# Changing a minibinder against prefoldin subunit beta

The target is prefoldin subunit beta from Thermoproteaceae.

Target sequence: MSSLPPSVRADLEKLQELDTQLQSLLLKKQQYEAELKDIDRAISEIEKLAPDAKLYKAVGTFLILVNKDQAMQDLKDRKELLDLHIKTLAKQEQMLRKQMSDIEARVNSLMQGGSVGAGAAPGGG

Starting binder: MMTRRQIVKERVKAAARELVKKYPKVLSIAPLPQDEDGDEVPFEFIILAAADLTEEEAADLARDLAEAVRRAQ

In silico complex, binder last:
Amino acid sequence: MSSLPPSVRADLEKLQELDTQLQSLLLKKQQYEAELKDIDRAISEIEKLAPDAKLYKAVGTFLILVNKDQAMQDLKDRKELLDLHIKTLAKQEQMLRKQMSDIEARVNSLMQGGSVGAGAAPGGG
Amino acid sequence: MMTRRQIVKERVKAAARELVKKYPKVLSIAPLPQDEDGDEVPFEFIILAAADLTEEEAADLARDLAEAVRRAQ
């Protein structure tokens, strides 16, 4: 018969839920990190512009000439928002990994205790 | 592992790099970051040019970018 007490089975189900949450969070974090790299590249290229170079923004089927200083400010504002999102997701990742680690340790302890108890109690032991 | 959104974004970036070669005045084309995370948010681009684009060049480039986004979906 299975040596999985109801509490251990519940913990294993929780681990699966947390892993699903972790995978979703890691994908989102990777997406934000990729966008941050794109922003850093754009900022670097705009900072290198010669004074006579032109910036355009493509909106639908139109190109609009844009102010360099305003474009730079918009990118820096977006960067700050992404940095905050990435830091928030990193904290959530750390919390999820700790929860999973704690549950794994509890399951391991209970499996050792449950296995010993089951073998000792019924067998006369 | 890359999300569907990231795969589309990489295709758009690749197409944008090819469009830079087509337009001699254009120095670079980069997709702009989005304020929202939805997959339905349109791509916007920042274009660096060495000189003013003519109306024809601007319209052609805007159309080519829109086409590239459509094909990458």

All structures and verdicts on binding here come from computation, not from measurement.

## Round 1: Lys9 to arginine, Leu32 to glutamine

The binder gets arginine in place of Lys9, in its first helix, and glutamine in place of Leu32, in its first strand. Lys9 grazes the target's Glu35, and Leu32 rests against the target's Lys57.

The pair is predicted to be neutral, so the starting design remains the parent, the design on which each round builds. Arg9 finds no lasting partner, while Gln32 hydrogen-bonds to Lys57, perhaps an even trade for the lost packing.

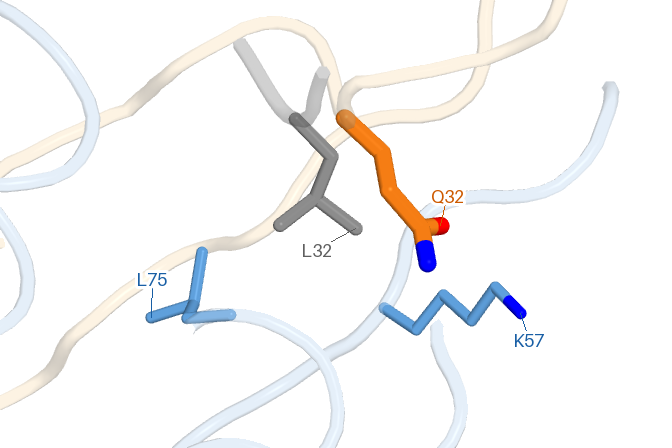
Glutamine in place of Leu32 near target Lys57 and Leu75, with the old side chain gray, the new one orange and target residues blue. In every panel, a dashed line is a polar contact in that particular model; a bond that most other predictions lack is treated as absent in the text.

## Round 2: Arg5 to histidine, Glu44 to phenylalanine

Histidine goes in place of Arg5, a first-helix residue with no stable target contact, and phenylalanine in place of Glu44, which forms a salt bridge from the second strand to the target's Lys57.

Predicted binding is about the same, and neither change is kept. His5 brushes target Gln31, and Phe44 lies against target Lys57 and Asp74. Packing on target Ile39 and Ala58 decreases elsewhere, so gains and losses may cancel.

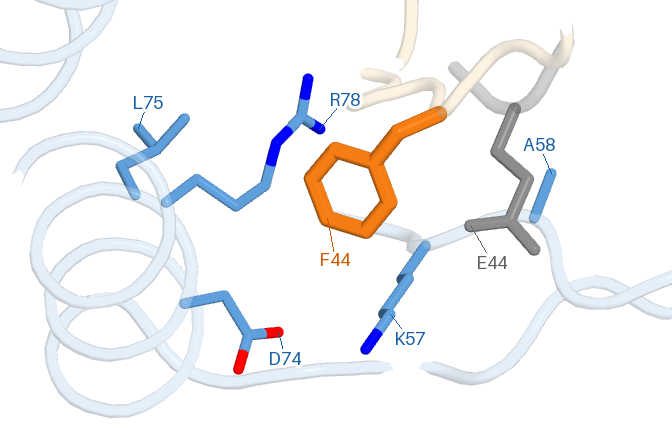
Phenylalanine in place of Glu44, with target Lys57, Asp74 and Arg78.

## Round 3: Ile46 to lysine

This round puts lysine in place of the binder's Ile46, a second-strand residue that packs against the target's Leu55.

The change is predicted to be deleterious and is dropped. The complex has no reliable pose, so new contacts cannot be read. A charged amine is probably a poor match for this hydrophobic spot.

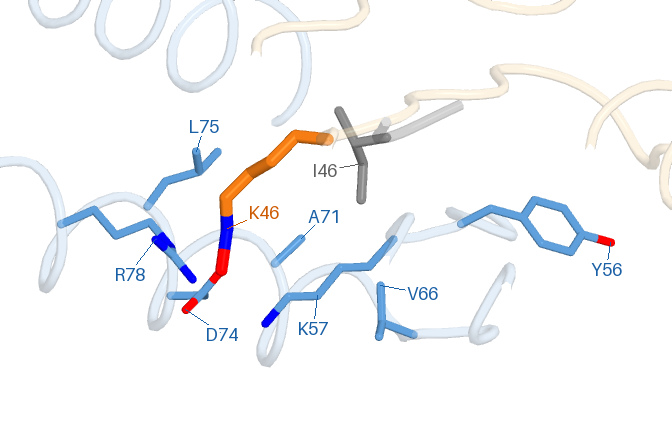
Lysine in place of binder Ile46, with target Tyr56, Lys57 and Leu75.

## Round 4: Glu44 and Ile47 to methionine

The binder takes methionine in place of both Glu44 and Ile47. Glu44 pairs with the target's Lys57. Ile47 hydrogen-bonds backbone to backbone with target Tyr56, and packs against Tyr56 and Ala58.

Predicted binding is weaker, and the parent stays. No trustworthy pose emerges. Losing the salt bridge could matter, as could losing a beta-branched residue suited to a strand, but the two cannot be separated.

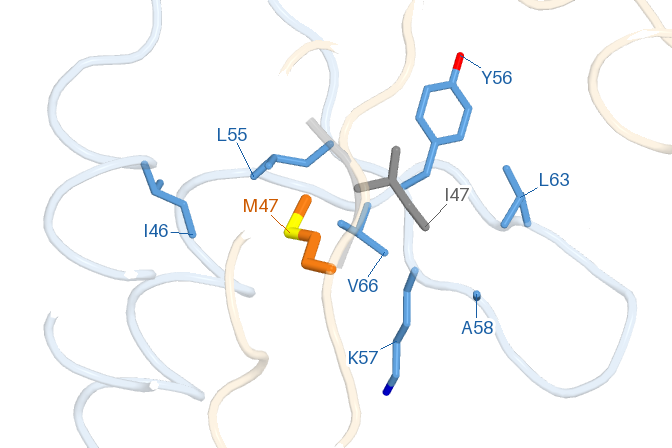
Methionine in place of Ile47, overlaid on the parent's pose near target Tyr56 and Ala58.

## Round 5: Ile47 to phenylalanine, Ala49 to glutamine

Here the changes are phenylalanine in place of Ile47 and glutamine in place of Ala49. Both old residues pack on the target's Tyr56, and their backbones bond to target Tyr56 and Lys54 respectively.

Together they are predicted to be deleterious and are discarded. The binder's placement is uncertain. Larger side chains may crowd the paired strands, though either change could be responsible.

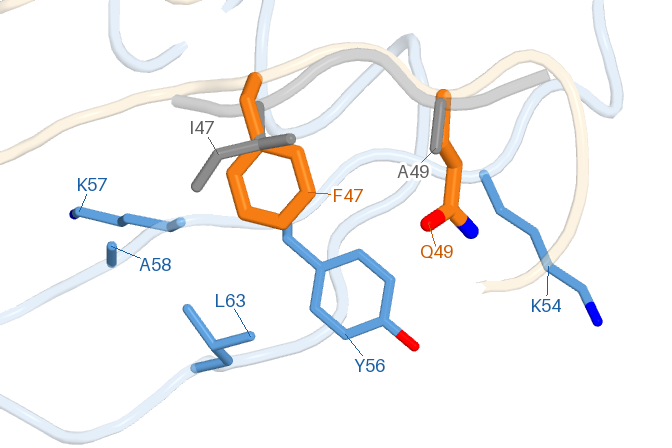
Phenylalanine and glutamine in place of Ile47 and Ala49, with target Lys54, Tyr56 and Ala58.

## Round 6: Met1 to phenylalanine

At the binder's N-terminus, phenylalanine goes in place of Met1, which only skims the target's Leu27.

The prediction is neutral, and methionine stays. The ring does settle against Leu27, but a contact from a probably mobile chain end may be worth little.

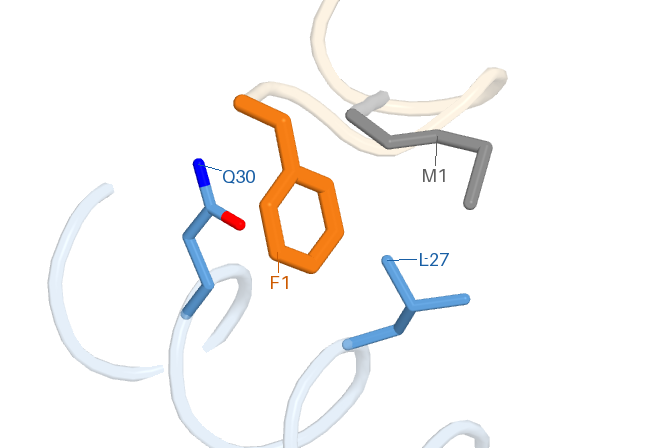
Phenylalanine in place of Met1, with target Leu27 and Gln30.

## Round 7: Leu32 to asparagine

The binder gets asparagine in place of Leu32, which leans on the target's Lys57.

Predicted binding holds level, leaving the parent as it is. Asn32 hardly reaches Lys57, and binder Ile47 loses its packing on target Ala58. As in round 1, the leucine appears dispensable.

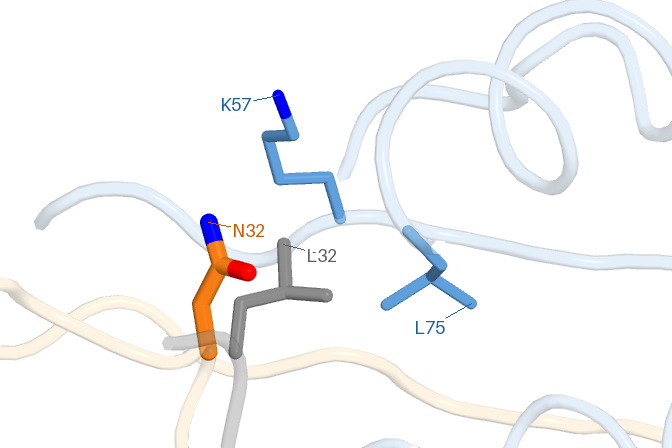
Asparagine in place of Leu32, with target Lys57 and Leu75.

## Round 8: Ile47 to arginine

Arginine goes in place of Ile47, the strand residue that sits against the target's Tyr56 and Ala58.

This is predicted to be deleterious and is not carried forward. There is no dependable pose to inspect. With the methionine and phenylalanine variants, it suggests that the site prefers a compact, branched, nonpolar side chain.

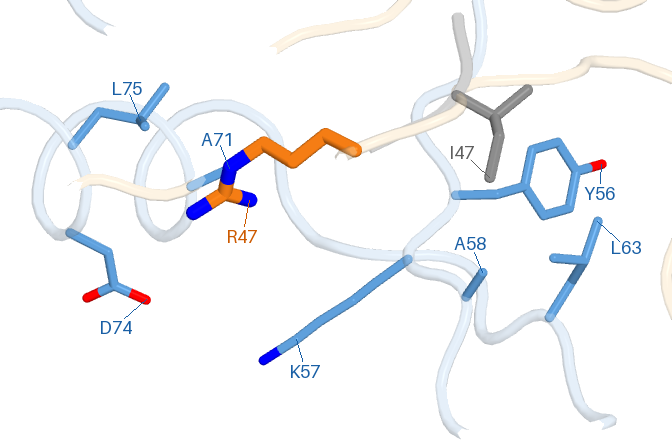
Arginine in place of Ile47, overlaid on the parent's pose near target Tyr56, Ala58 and Leu63.

## Round 9: Leu48 to methionine

The change is methionine in place of Leu48, in the second strand. The leucine packs against the target's Glu45, Leu49 and Leu55.

Predicted binding is much stronger, and this design becomes the parent. Met48 keeps those neighbors and also reaches the target's Ile46. Binder Ile46 now meets that residue too, and binder Leu32 gains packing on target Asp38 and Ile39, while Pro33 and Ala49 of the binder lose some packing. The longer, flexible side chain probably fits better into the hydrophobic patch between the target's helix and strand.

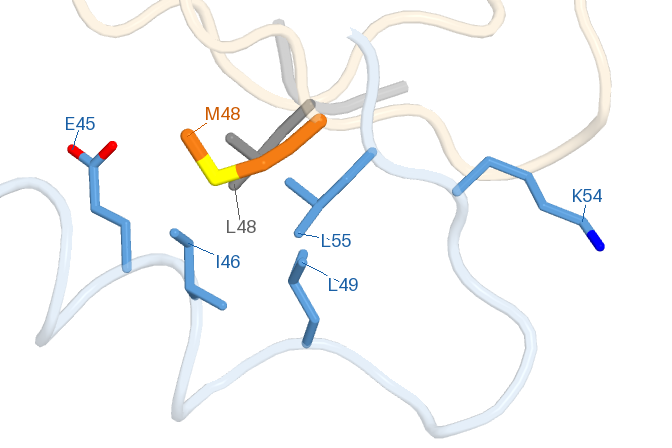
Methionine in place of Leu48, with target Glu45, Ile46, Leu49 and Leu55.

## Round 10: Ile47 to proline

The binder receives proline in place of Ile47, which bonds to the backbone of target Tyr56 and packs on Tyr56 and Ala58.

The change is predicted to be strongly deleterious and is dropped. No credible pose is found. Proline has no amide hydrogen to donate and distorts strands, so it likely breaks the pairing with the target.

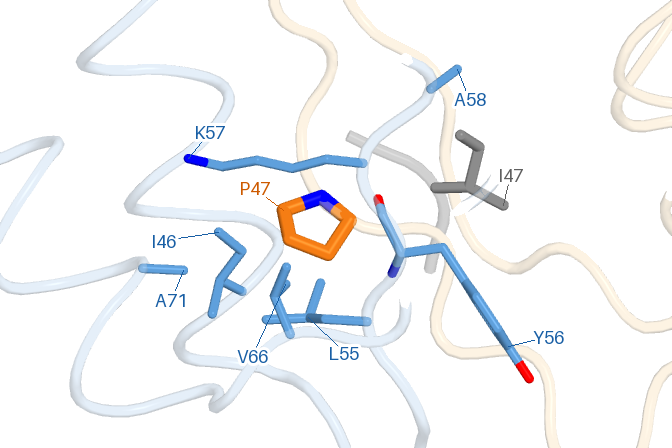
Proline in place of Ile47, overlaid on the parent's pose near target Tyr56 and Ala58.

## Round 11: Met48 to arginine

Next is arginine in place of Met48, which contacts the target's Glu45, Ile46, Leu49 and Leu55.

Predicted binding is much weaker, so methionine stays. Arg48 still touches both leucines but loses target Glu45 and Ile46. The binder's Ser28 also loses its hydrogen bond to Glu45, and new contacts, including a salt bridge from binder Lys9 to target Glu35, do not compensate. The patch seems to need a nonpolar side chain as well as a long one.

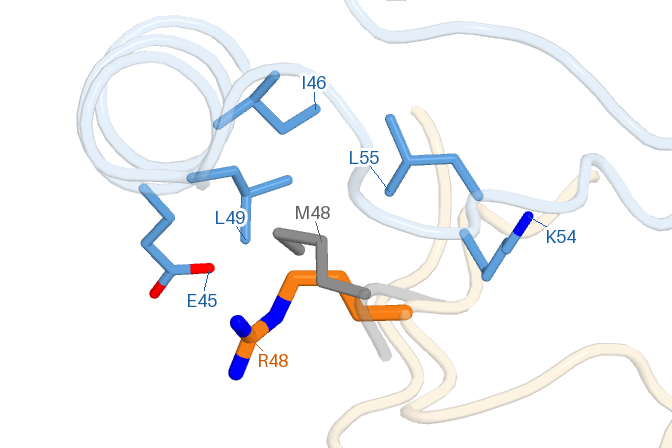
Arginine in place of Met48, with target Glu45, Ile46, Leu49 and Leu55.

## Round 12: Phe45 to aspartate

Aspartate goes in place of Phe45, a second-strand residue that packs on the target's Ala58 and hydrogen-bonds to its backbone.

A strongly deleterious effect is predicted, and the parent stays. The pose is too uncertain to interpret. Aspartate removes the ring's nonpolar surface and is a poor strand former, either of which could undermine the pairing.

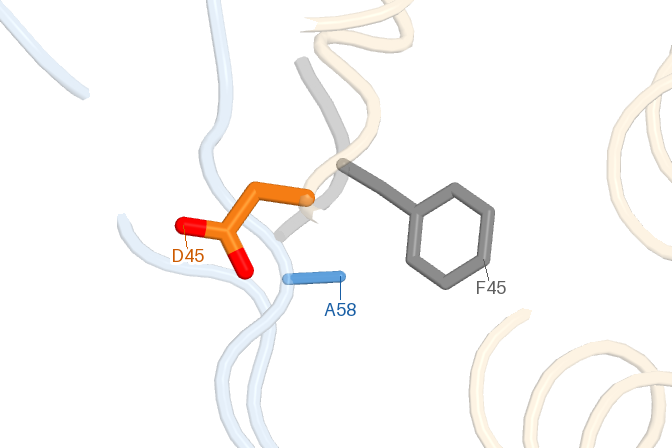
Aspartate in place of Phe45, overlaid on the parent's pose beside target Ala58.

## Round 13: Ile47 to valine

This round has valine in place of Ile47, which touches the target's Tyr56 and Ala58.

It is predicted to be neutral and is not adopted. Val47 gives up the side-chain packing but keeps the backbone bond to Tyr56. Valine is also beta-branched, so supporting the strand may matter more here than the packing does.

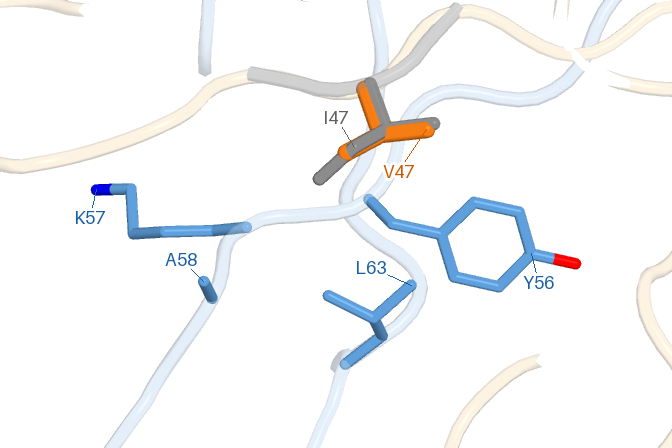
Valine in place of Ile47, with target Tyr56, Ala58 and Leu63.

## Round 14: Asp35 to glutamate, Ile47 to valine

The binder takes glutamate in place of Asp35, a loop residue salt-bridged to the target's Lys28, along with valine in place of Ile47, beside target Tyr56 and Ala58.

The pair is predicted to be beneficial, and both changes enter the parent. The Lys28 bridge and the backbone bond to Tyr56 persist, and binder Arg5 gains a salt bridge with the target's Glu35. Since valine alone is neutral, the longer acid probably contributes, perhaps by easing the loop's reach, although it is not tested alone.

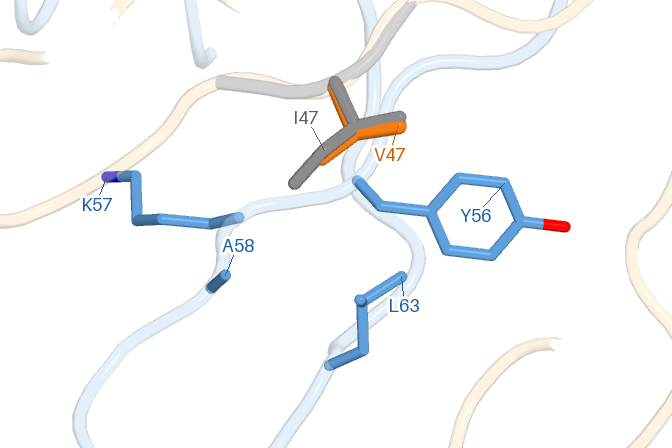
Valine in place of Ile47 in the double variant, with target Tyr56, Lys57 and Ala58.

## Round 15: Lys9 to aspartate, Ile46 to asparagine

Aspartate goes in place of Lys9, which now forms a salt bridge with the target's Asp38. Asparagine goes in place of binder Ile46, which now packs against target Ile46, Leu55 and Leu75.

Predicted binding is weaker, and both are discarded. Asp9 sits close to the like charge of Asp38, Asn46 retains only Leu55, and binder Met48 loses target Ile46. Charge repulsion and lost hydrophobic packing are both plausible causes.

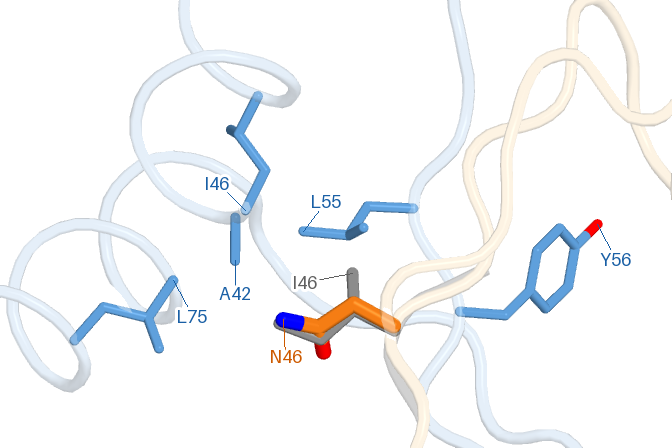
Asparagine in place of binder Ile46, with target Ile46, Leu55 and Leu75.

## Round 16: Lys9 to isoleucine

The change is isoleucine in place of Lys9, which packs against the target's Asp38 and pairs with its charge.

Predicted binding is stronger, making this the new parent. Ile9 rests on the target's Glu35. Binder Thr3 gains packing on target Leu27 and a hydrogen bond to Gln31, which binder Gln6 now touches too. Some packing on Asp38 and Leu55 is lost. The first helix may seat better along the target's helix, outweighing an exposed salt bridge.

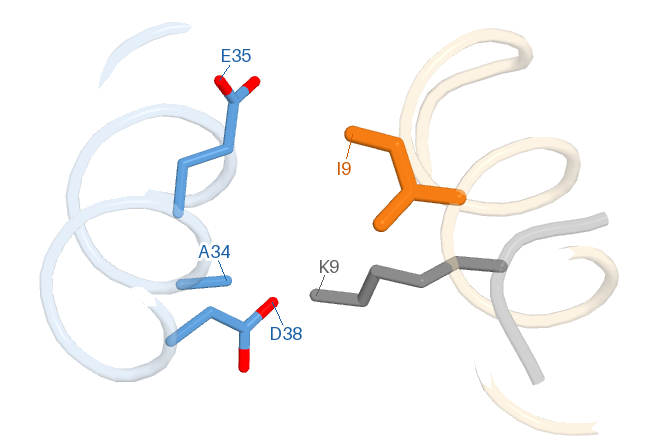
Isoleucine in place of Lys9, with target Ala34, Glu35 and Asp38.

## Round 17: Gln6 to methionine

In the first helix, methionine goes in place of Gln6, which lies against the target's Gln31.

The predicted effect is neutral, so glutamine stays. Met6 touches target Gln30 as well as Gln31, but this polar surface probably offers little reward for a greasier side chain.

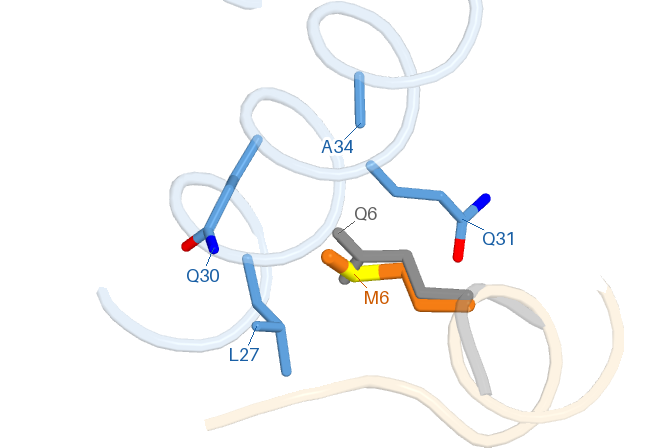
Methionine in place of Gln6, with target Gln30 and Gln31.

## Round 18: Leu32 to isoleucine

The binder gets isoleucine in place of Leu32, which in this parent packs on the target's Arg78.

Predicted binding is essentially unchanged, and leucine is retained. Ile32 contacts target Ile39 and Leu75 instead. Arg78 swaps its salt bridge with binder Glu44 for one with binder Glu35, and comes near the like charge of binder Arg5. These shifts seem to balance out.

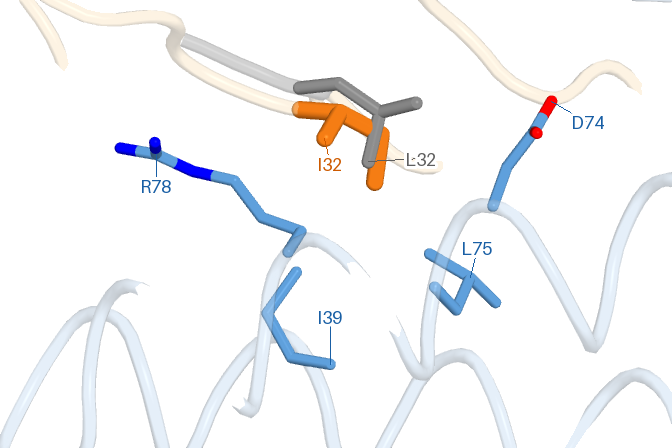
Isoleucine in place of Leu32, with target Ile39, Leu75 and Arg78.

## Round 19: Ala51 to phenylalanine

Phenylalanine goes in place of Ala51, a loop residue in faint contact with the target's Lys54 and Tyr56.

This is predicted to be neutral and is not kept. Binder Val47 gains packing on Tyr56, but the ring itself only grazes the same residues, so its bulk likely goes unused.

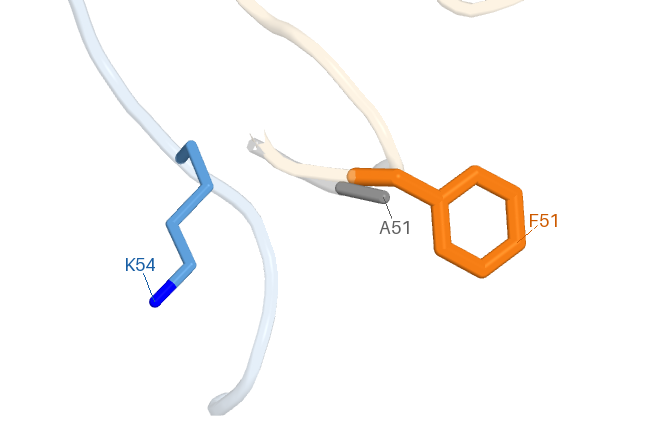
Phenylalanine in place of Ala51, with target Lys54.

## The final design

The best design overall comes from round 16 and carries Ile9, Glu35, Val47 and Met48. Its predicted binding is much stronger than the starting binder's, and its interface is modelled with confidence.

Final binder: MMTRRQIVIERVKAAARELVKKYPKVLSIAPLPQEEDGDEVPFEFIVMAAADLTEEEAADLARDLAEAVRRAQ

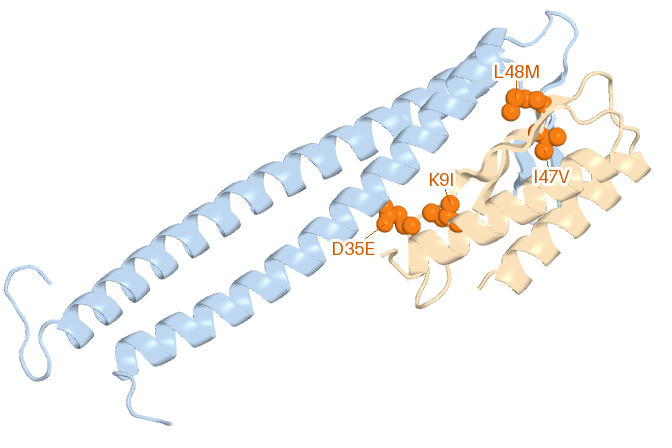
The final complex, with the target pale blue, the binder pale orange and the changed side chains as orange spheres.

## What this target wants from a binder

The predictions favor a binder that pairs a strand with the target's, through backbone bonds from binder positions 45, 47 and 49 to target Ala58, Tyr56 and Lys54. They favor keeping phenylalanine at 45 and a beta-branched isoleucine or valine at 47. Aspartate at 45 and proline or arginine at 47 are best avoided, and methionine or phenylalanine at 47 is suspect, though each is tried only in a pair.

The hydrophobic patch around target Ile46, Leu49, Leu55 and Leu75 calls for isoleucine at binder position 46 and, above all, methionine at 48. A positive charge at either weakens predicted binding.

Along the target's acidic helix, the predictions favor isoleucine at binder position 9 and probably disfavor an acid there, while the binder's Arg5 and Lys13 pair with target Glu35 and Asp38. Glutamate at binder position 35 is favored in combination with Val47. Binder positions 1, 6, 32 and 51 tolerate the changes tried, but extra contact there brings no predicted gain.